# Side-chain replacements in a minibinder against a SnoaL-like protein

A tryptophan, next in sequence to an arginine on one strand of the target, is the most distinctive residue of the site examined here. The target is a bacterial SnoaL-like domain-containing protein, and the binder is an 89-residue minibinder. All structures and binding effects described here are computed, and none is measured.

Target sequence: MSDTLEARLDALETRLRAAEDQLEIQNLLMTYGPLVDSATAEPAGKLWVEGGGYSFTLPDGGTRRLEAPDEIAGMYGWPGHLDLVNTGCAHLTATPKITVRGDEAEASGYSMVILREGERWFLWRAAVNHWTLKRTPDGWRIAERLNRALDGSEDSHAIMRKVLAA

Starting binder: MKKLKNGNFTKEEKKKIIKIIFDWGGQYPTERTYKKILEALEEEGYLVDFKNMTEEDIEEYVELAKELFPDISEESLTNLFRIFFKKLA

The two are predicted to dock like this:
């Protein structure tokens, strides 16, 4: 009798922790856009674990990886990025699918960049993302982010299919 | 009366040209990116003849870019300059 109640309480606490982790990870990922859109570079780099990475598509179809925190923060000081900031942009993260497995998690979802041109805002870039995440003493942090342009390629479709990973 | 230099770039001028290209086009570039690169080069006083770049020119730019971007492979740098020079032409 008491063992059954303890087992139920343990199960409920596990489910609550899982729900809380989902919300914490969602808040972490939603922090990225406002930081990079305001060129708040150092805090943006600290969304990752030390030694974590941000990988993105090069024009030749290859991948370049920047290491956290300094290389990632440095990207938000590049003239191309500062041009977006000064023009008026929003790096939008659509609500991702998040799977938590203890102290590790993964997320899959779309991101977009809205850019101002004159009196209008338009969709300038669109990408699919896969994140891996780790629980740290300071909370959840990104371990690896893989960002691929929505260009109809098999590489982009392969990343989209990661949504099927549980 | 801004005068544009349109050829015979020094090694240091080529490195500046490379840095401008990659500071703007270091991610997946768009049409806007290429326009901004050309504008930035013009602001620095450069009118680069991308249309007439040869494989020898690409090789020279790759060797210079290895000094600036040791984290990018020689193969990728070569592919990137072929893409950039075609797009900027």
């Amino acid at each position: 009798m008491s063992d059954t109640l303890e087992a139920r309480l343990d199960a409920l606490e596990t489910r609550l922790r899982a729900a809380e982790d989902q919300l914490e990870i969602q808040n972490l990922l939603m922090t990225y856009g406002p930081l990079v859109d305001s060129a708040t570079a150092e805090p943006a780099g600290k969304l990752w674990v030390e030694g974590g990475g941000y990988s993105f598509t090069l024009p030749d179809g290859g991948t370049r990886r920047l290491e956290a925190p300094d290389e990632i923060a440095g990207m938000y000081g590049w003239p191309g990025h500062l041009d977006l900031v000064n023009t008026g942009c929003a790096h939008l993260t659509a609500t991702p699918k998040i799977t938590v497995r203890g102290d590790e998690a993964e997320a899959s979802g779309y991101s977009m960049v809205i850019l101002r041109e004159g009196e209008r805002w338009f969709l300038w870039r669109a990408a699919v993302n896969h994140w891996t995440l780790k629980r740290t003493p300071d909370g959840w942090r990104i371990a690896e982010r893989l960002n691929r342009a929505l260009d109809g390629s098999e590489d982009s479709h392969a990343i989209m299919r990661k949504v099927l990973a549980a | 009366m801004k005068k544009l230099k349109n050829g015979n770039f020094t090694k240091e001028e080529k490195k500046k040209i490379i840095k401008i290209i990659f500071d703007w086009g270091g991610q997946y570039p768009t049409e806007r990116t290429y326009k901004k690169i050309l504008e930035a080069l013009e602001e620095e006083g450069y009118l680069v003849d991308f249309k007439n770049m040869t494989e020898e020119d690409i090789e020279e730019y790759v060797e210079l870019a290895k000094e600036l971007f040791p984290d990018i492979s020689e193969e990728s740098l070569t592919n990137l300059f072929r893409i950039f020079f075609k797009k900027l032409a």

The target's Trp124 and Arg125 face a binder loop spanning positions 27 to 30. The binder's first two helices meet the target's helical stretch from Pro79 to Thr87, and its fourth helix lies against the target's loop at Pro59 and Asp60. Each candidate is made from, and compared with, the best design so far, called the parent.

## R32K

With R32K, the binder's predicted hold on the target loosens greatly. The parent's Arg32, in helix 2, forms a salt bridge with the target's Asp83, hydrogen-bonds to Thr87 and rests against Leu115. The lysine candidate has no reliable modelled pose. Since lysine keeps the charge, arginine's reach and flat, hydrogen-bonding guanidinium group probably matter too.

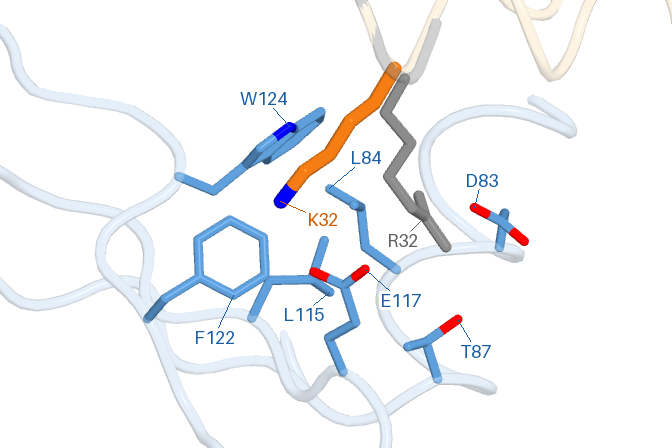
R32K overlaid on the parent's pose near Asp83, Thr87 and Leu115, with the old side chain gray, the new one orange and target residues blue. Each close-up shows one of several predicted models, with close polar atoms joined by dashes; the text counts only contacts that most of the models share.

## D23F, T30L and S76I

For D23F, T30L and S76I together, computed binding falls far below the parent's. The binder's Asp23 in helix 1 touches the target's Pro79 and Gly80, while Thr30 in the loop and Ser76 in helix 4 hydrogen-bond to the target's Trp124 and Asp60, respectively. Removing both hydroxyls may be costly, but no dependable pose emerges and the effects cannot be separated.

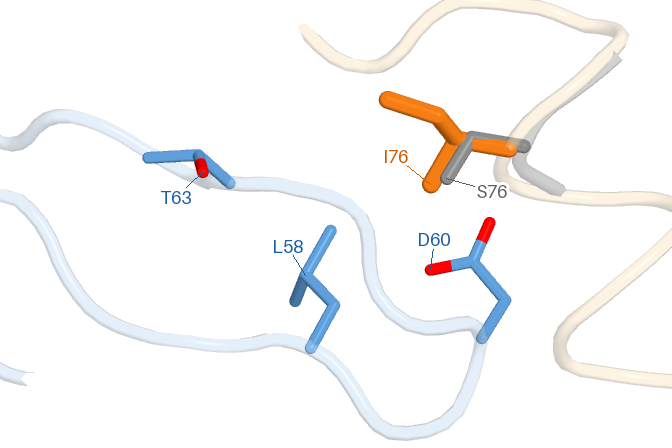
S76I overlaid on the parent's pose beside the target's Leu58, Asp60 and Thr63.

## D71L

Against the parent, D71L is predicted to give a poorer binder. Asp71, in a binder loop, pairs with the target's Arg64, whereas the uncharged leucine only grazes the target's Glu71. Hydrogen bonds to the target's Trp124 and Arg125 also disappear, suggesting that the salt bridge helps position the whole binder.

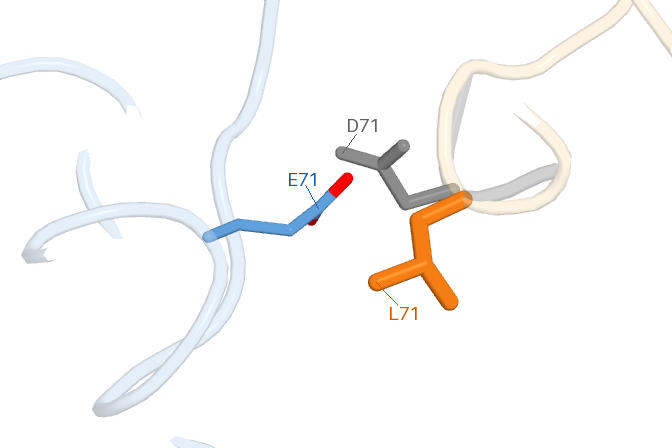
D71L near the target's Glu71, with the parent overlaid on the new pose.

## Q27F

In the models, Q27F seems to favor complex formation. The binder's Gln27 touches the target's Phe56 and hydrogen-bonds to Arg125, and phenylalanine lies against both. An aromatic ring suits another ring and an arginine's flat face, which plausibly outweighs the loss of that bond and of the contact between the binder's Phe84 and the target's Pro59. This candidate becomes the parent.

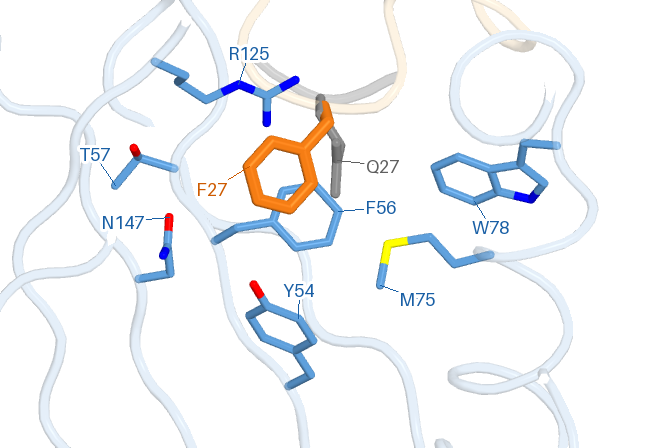
Q27F among the target's Tyr54, Phe56, Met75 and Arg125.

## R32A and I83F

With R32A and I83F, the modelled hold weakens sharply, and the binder cannot be placed with confidence. Alanine removes the side chain that reaches the target's Asp83 and Thr87, while phenylalanine adds bulk where Ile83 of helix 4 meets the target's Pro59 and Asp60. Given R32K, the missing arginine could be explanation enough.

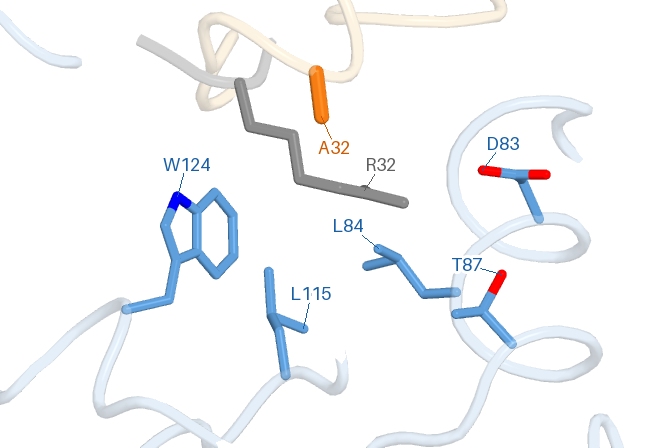
R32A beside the target's Asp83, Thr87, Leu115 and Trp124.

## N8K, K14L and Y28Q

For N8K, K14L and Y28Q, the predicted result is a gain over the parent. Binder positions 8 and 14 make no lasting target contact before or after. In the loop, Tyr28 leans on the target's Ala149, whereas glutamine lies along Arg125, makes a backbone hydrogen bond to it and hydrogen-bonds to Asn147. The slimmer, polar side chain is the likeliest contributor, although it is not tested alone. All three replacements pass into the new parent.

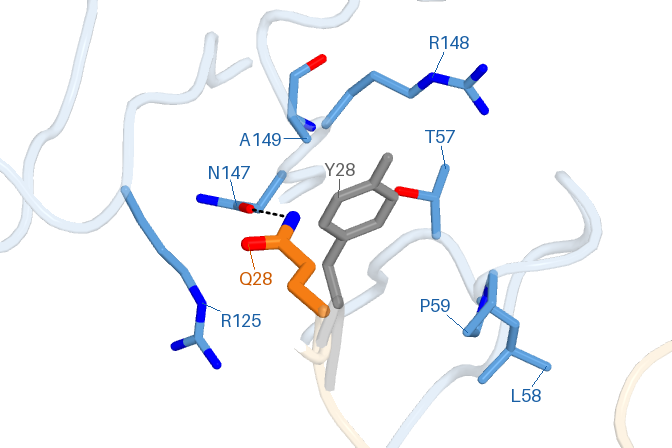
Y28Q near the target's Arg125, Asn147 and Ala149.

## R32Y, S76D and I83D

Together, R32Y, S76D and I83D are expected to leave a much poorer binder. Tyr32 contacts the target's Leu115, Glu117, Phe122 and Trp124 but lacks arginine's bonds to Asp83 and Thr87. In helix 4, Asp76 trades a hydrogen bond for a like charge beside the target's Asp60, and Asp83 gives up isoleucine's contacts. Any of these could contribute.

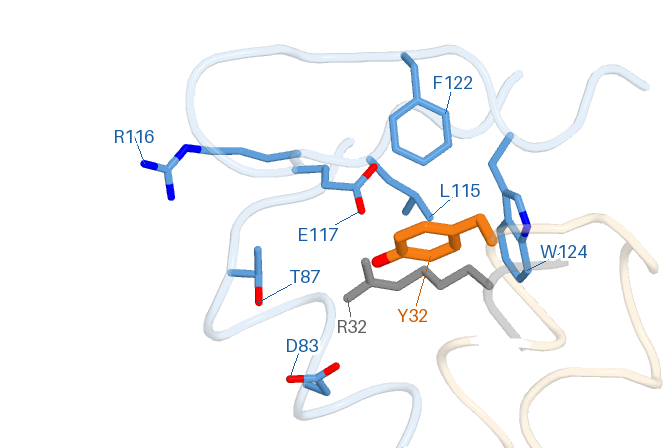
R32Y among the target's Asp83, Leu115, Glu117, Phe122 and Trp124.

## F69L, I72W and I83F

Relative to the parent, F69L, I72W and I83F strongly disfavor the computed complex, leaving no trustworthy pose. The binder's loop residue Phe69 only brushes the target's Arg64, Ile72 sits against it, and Ile83 meets Pro59 and Asp60. Large rings in place of the isoleucines may crowd these surfaces.

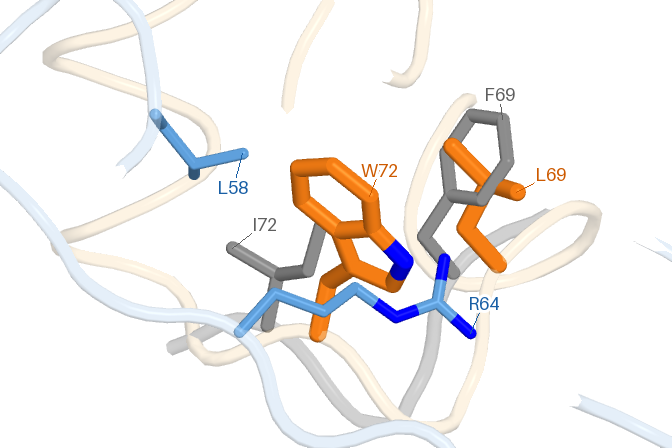
I72W and F69L near the target's Leu58 and Arg64.

## F27L

With F27L, the predicted hold loosens. The parent's Phe27 contacts the target's Tyr54, Phe56 and Arg125. Leucine keeps Phe56 and the backbone hydrogen bond to Arg125 but loses the remaining packing, so hydrophobicity alone appears to be no substitute for a broad ring.

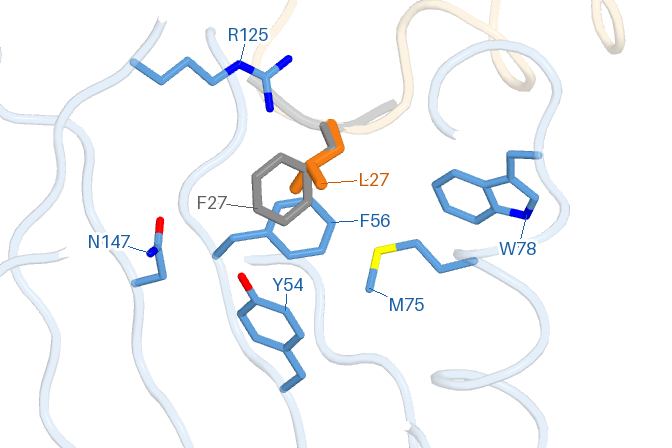
F27L beside the target's Tyr54, Phe56 and Arg125.

## R32L and I72V

For R32L and I72V, modelled binding shows a large loss. The binder's Val72 still meets the target's Arg64, but Leu32 retains none of arginine's contacts. Helix 4 also loses some packing against the target's Leu58 and Asp60. New contacts from binder positions 27 and 28 apparently cannot make up for these losses.

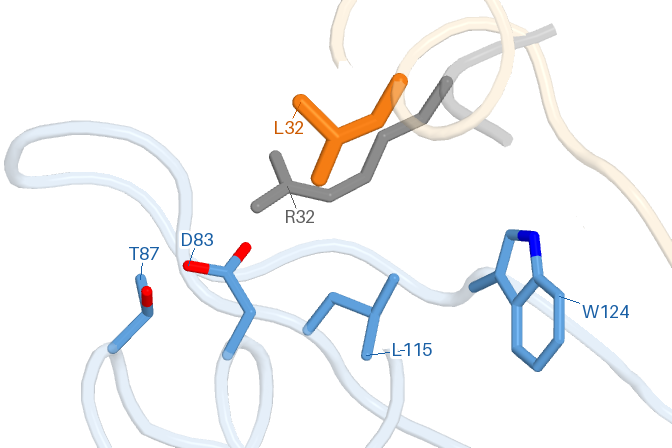
R32L near the target's Asp83, Thr87, Leu115 and Trp124.

## D23W and G26V

Against the parent, D23W and G26V are predicted to make a far weaker binder. Trp23 exchanges aspartate's contact with the target's Pro79 for His81 and Leu84, while still bonding to Gly80. Loop position 26 makes only glancing contact as either glycine or valine. The binder shifts, perhaps to accommodate the bulk, and its Trp24 leaves the target's Pro79, Gly80 and Asp83 for Leu84 and Trp124.

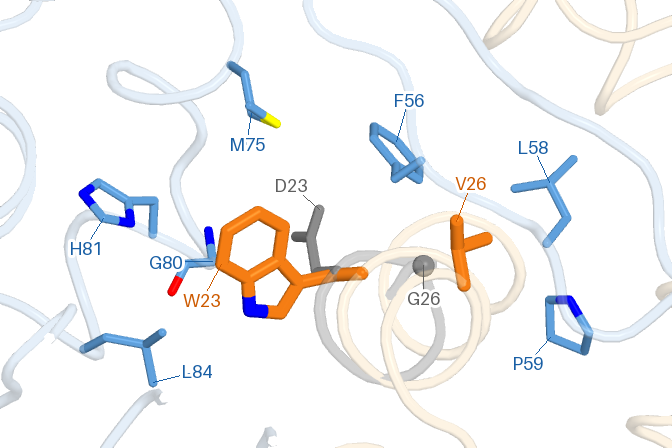
D23W and G26V near the target's Phe56, Gly80, His81 and Leu84, with the parent overlaid on the new pose.

## P29I

P29I seems to disfavor complex formation in the prediction. Isoleucine touches the target's Pro59 just as proline does, and the binder's Gln28 even gains a hydrogen bond to the backbone of the target's Trp124. The contacts do not explain the loss, though proline may help by stiffening the loop.

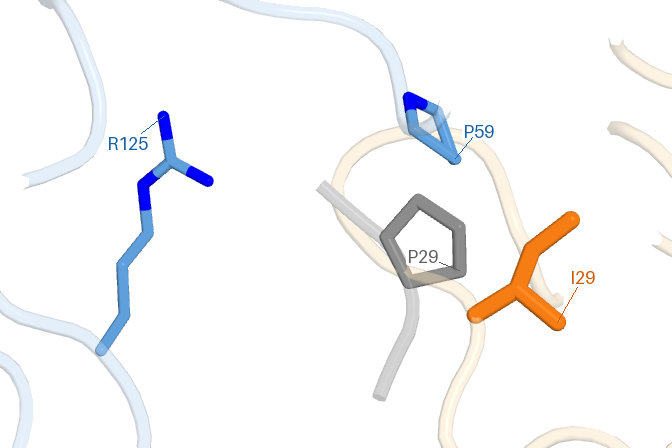
P29I near the target's Pro59 and Arg125.

## W24T and D71Y

With W24T and D71Y, the computed hold slackens greatly, and the pose becomes uncertain. Threonine is probably too small to cover the target's Pro79, Gly80 and Asp83 as Trp24 does from helix 1, and tyrosine cannot form a salt bridge with the target's Arg64. Their shares of the loss are unknown.

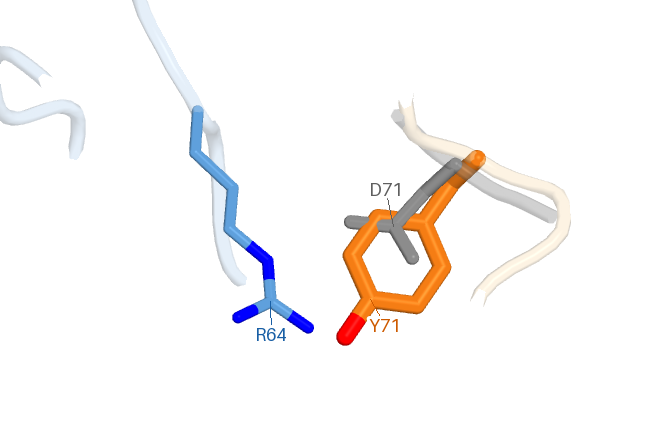
D71Y overlaid on the parent's pose beside the target's Arg64.

## F27A

For F27A, predicted binding is weaker than the parent's. Alanine touches only the target's Phe56, losing Tyr54 and Arg125, including the backbone hydrogen bond. As with leucine, the smaller side chain seems to leave this patch underfilled.

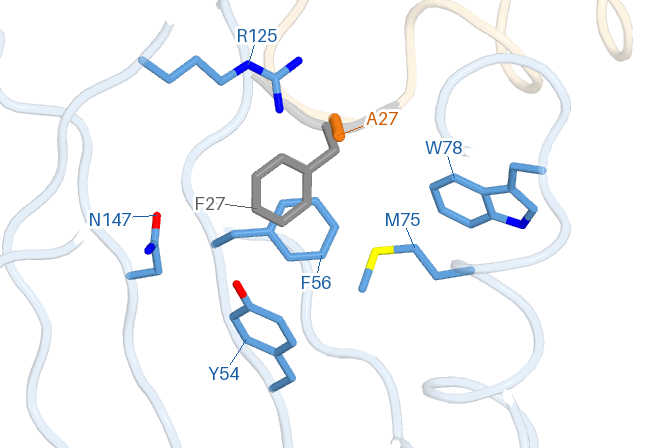
F27A beside the target's Tyr54, Phe56 and Arg125.

## F69L and R82K

Against the parent, F69L and R82K are predicted to yield a better binder. Binder position 69 skims the target's Arg64 with either side chain, and position 82 in helix 4 makes no persistent target contact, so the contacts offer no explanation. Both replacements are carried into the new parent.

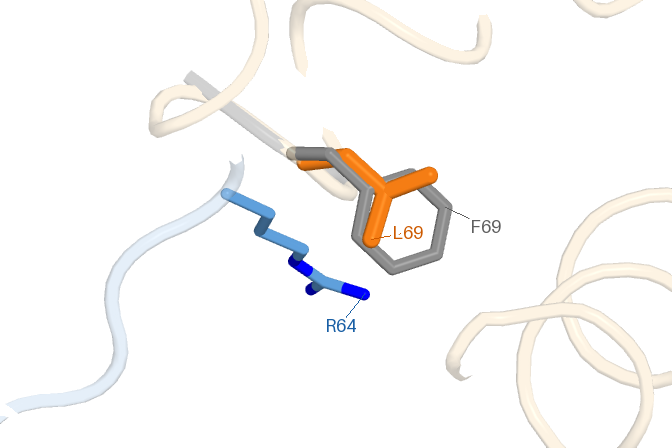
F69L beside the target's Arg64.

## F27G, P29L and K36Y

In combination, F27G, P29L and K36Y appear strongly unfavorable to the modelled complex. Glycine abandons the target's Tyr54, Phe56, Met75 and Arg125, and Leu29 scarcely reaches Pro59. In helix 2, Tyr36 touches the target's Asp83 without lysine's salt bridge. The binder's Gln28 and Thr30 also lose their hydrogen bonds, suggesting that the loop as a whole is unseated.

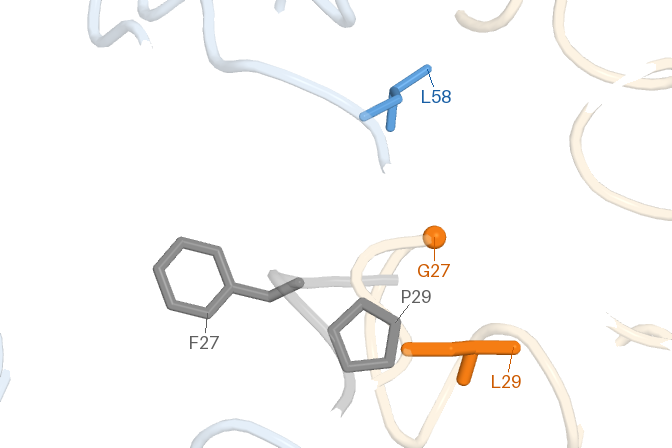
F27G and P29L near the target's Leu58, with the parent overlaid on the new pose.

## Y34F and L80M

With Y34F and L80M, the expected hold loosens. In helix 2, Phe34 loses tyrosine's faint contact with the target's Pro59. In helix 4, Met80 keeps the target's Leu58 and Pro59 but loses Asp60, while the binder's Phe84 gains Pro59. These small changes do not clearly identify a cause.

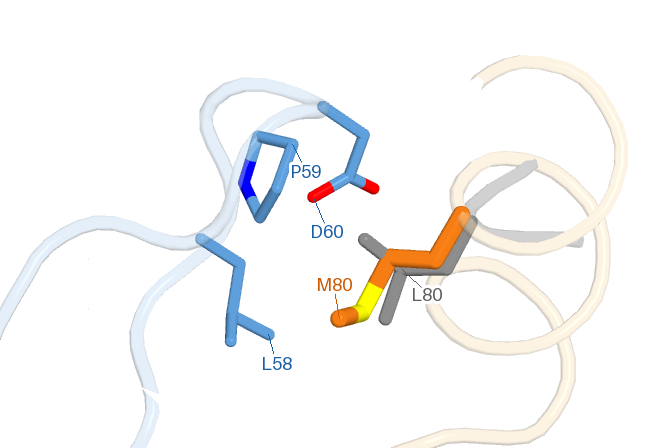
L80M against the target's Leu58, Pro59 and Asp60.

## F27L and N79H

For F27L and N79H, the computed result is a large loss. Leu27 touches the target's Phe56, Met75 and Trp78 but loses Tyr54 and Arg125, while His79 in helix 4 meets the target's Asp60 as asparagine does. F27L alone costs less in an earlier parent, so either histidine or the changed background may deepen the loss.

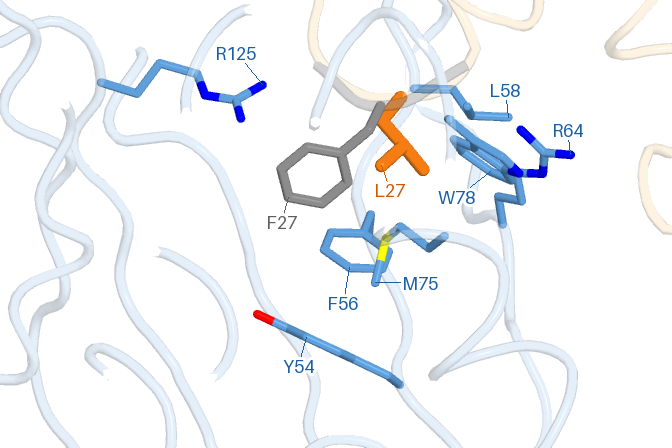
F27L among the target's Tyr54, Phe56, Met75, Trp78 and Arg125.

## The resulting design

The best design carries N8K, K14L, Q27F, Y28Q, F69L and R82K. It is predicted to bind far better than the starting binder, and its interface is modelled with confidence.

Final binder: MKKLKNGKFTKEELKKIIKIIFDWGGFQPTERTYKKILEALEEEGYLVDFKNMTEEDIEEYVELAKELLPDISEESLTNLFKIFFKKLA

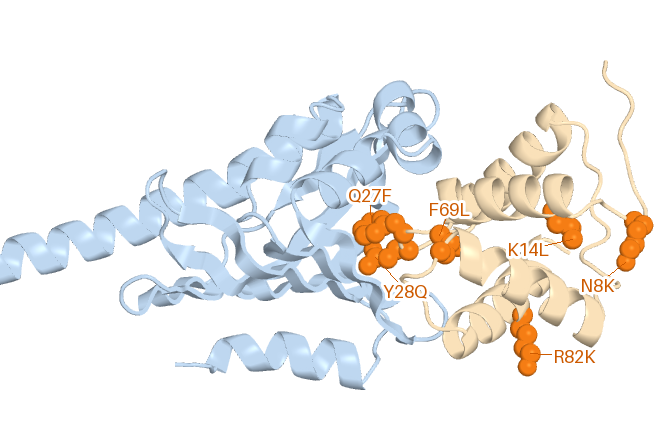
The final complex, with the target pale blue, the binder pale orange and the side chains that differ from the start as orange spheres.

## What the target asks of a binder

The predictions favor arginine at binder position 32, spanning the target's Asp83 and Thr87. Every candidate lacking it fares far worse, even with lysine. They also favor an aromatic ring at 27 against the target's Tyr54, Phe56, Met75 and Arg125, proline at 29 beside Pro59, and aspartate at 71 opposite Arg64.

Evidence from combined replacements is less direct. It supports glutamine at binder position 28 for the target's Arg125 and Asn147, threonine at 30 for Trp124, tryptophan at 24 over Pro79 and Gly80, and lysine at 36 for Asp83. Around the target's Leu58 to Asp60, the favored designs keep a hydrogen-bonding serine at 76 and aliphatic side chains at 80 and 83.

The models argue against shrinking the binder's Phe27 or breaking its salt bridges and, more tentatively, against large rings at positions 23, 72 and 83 or a negative charge beside the target's Asp60.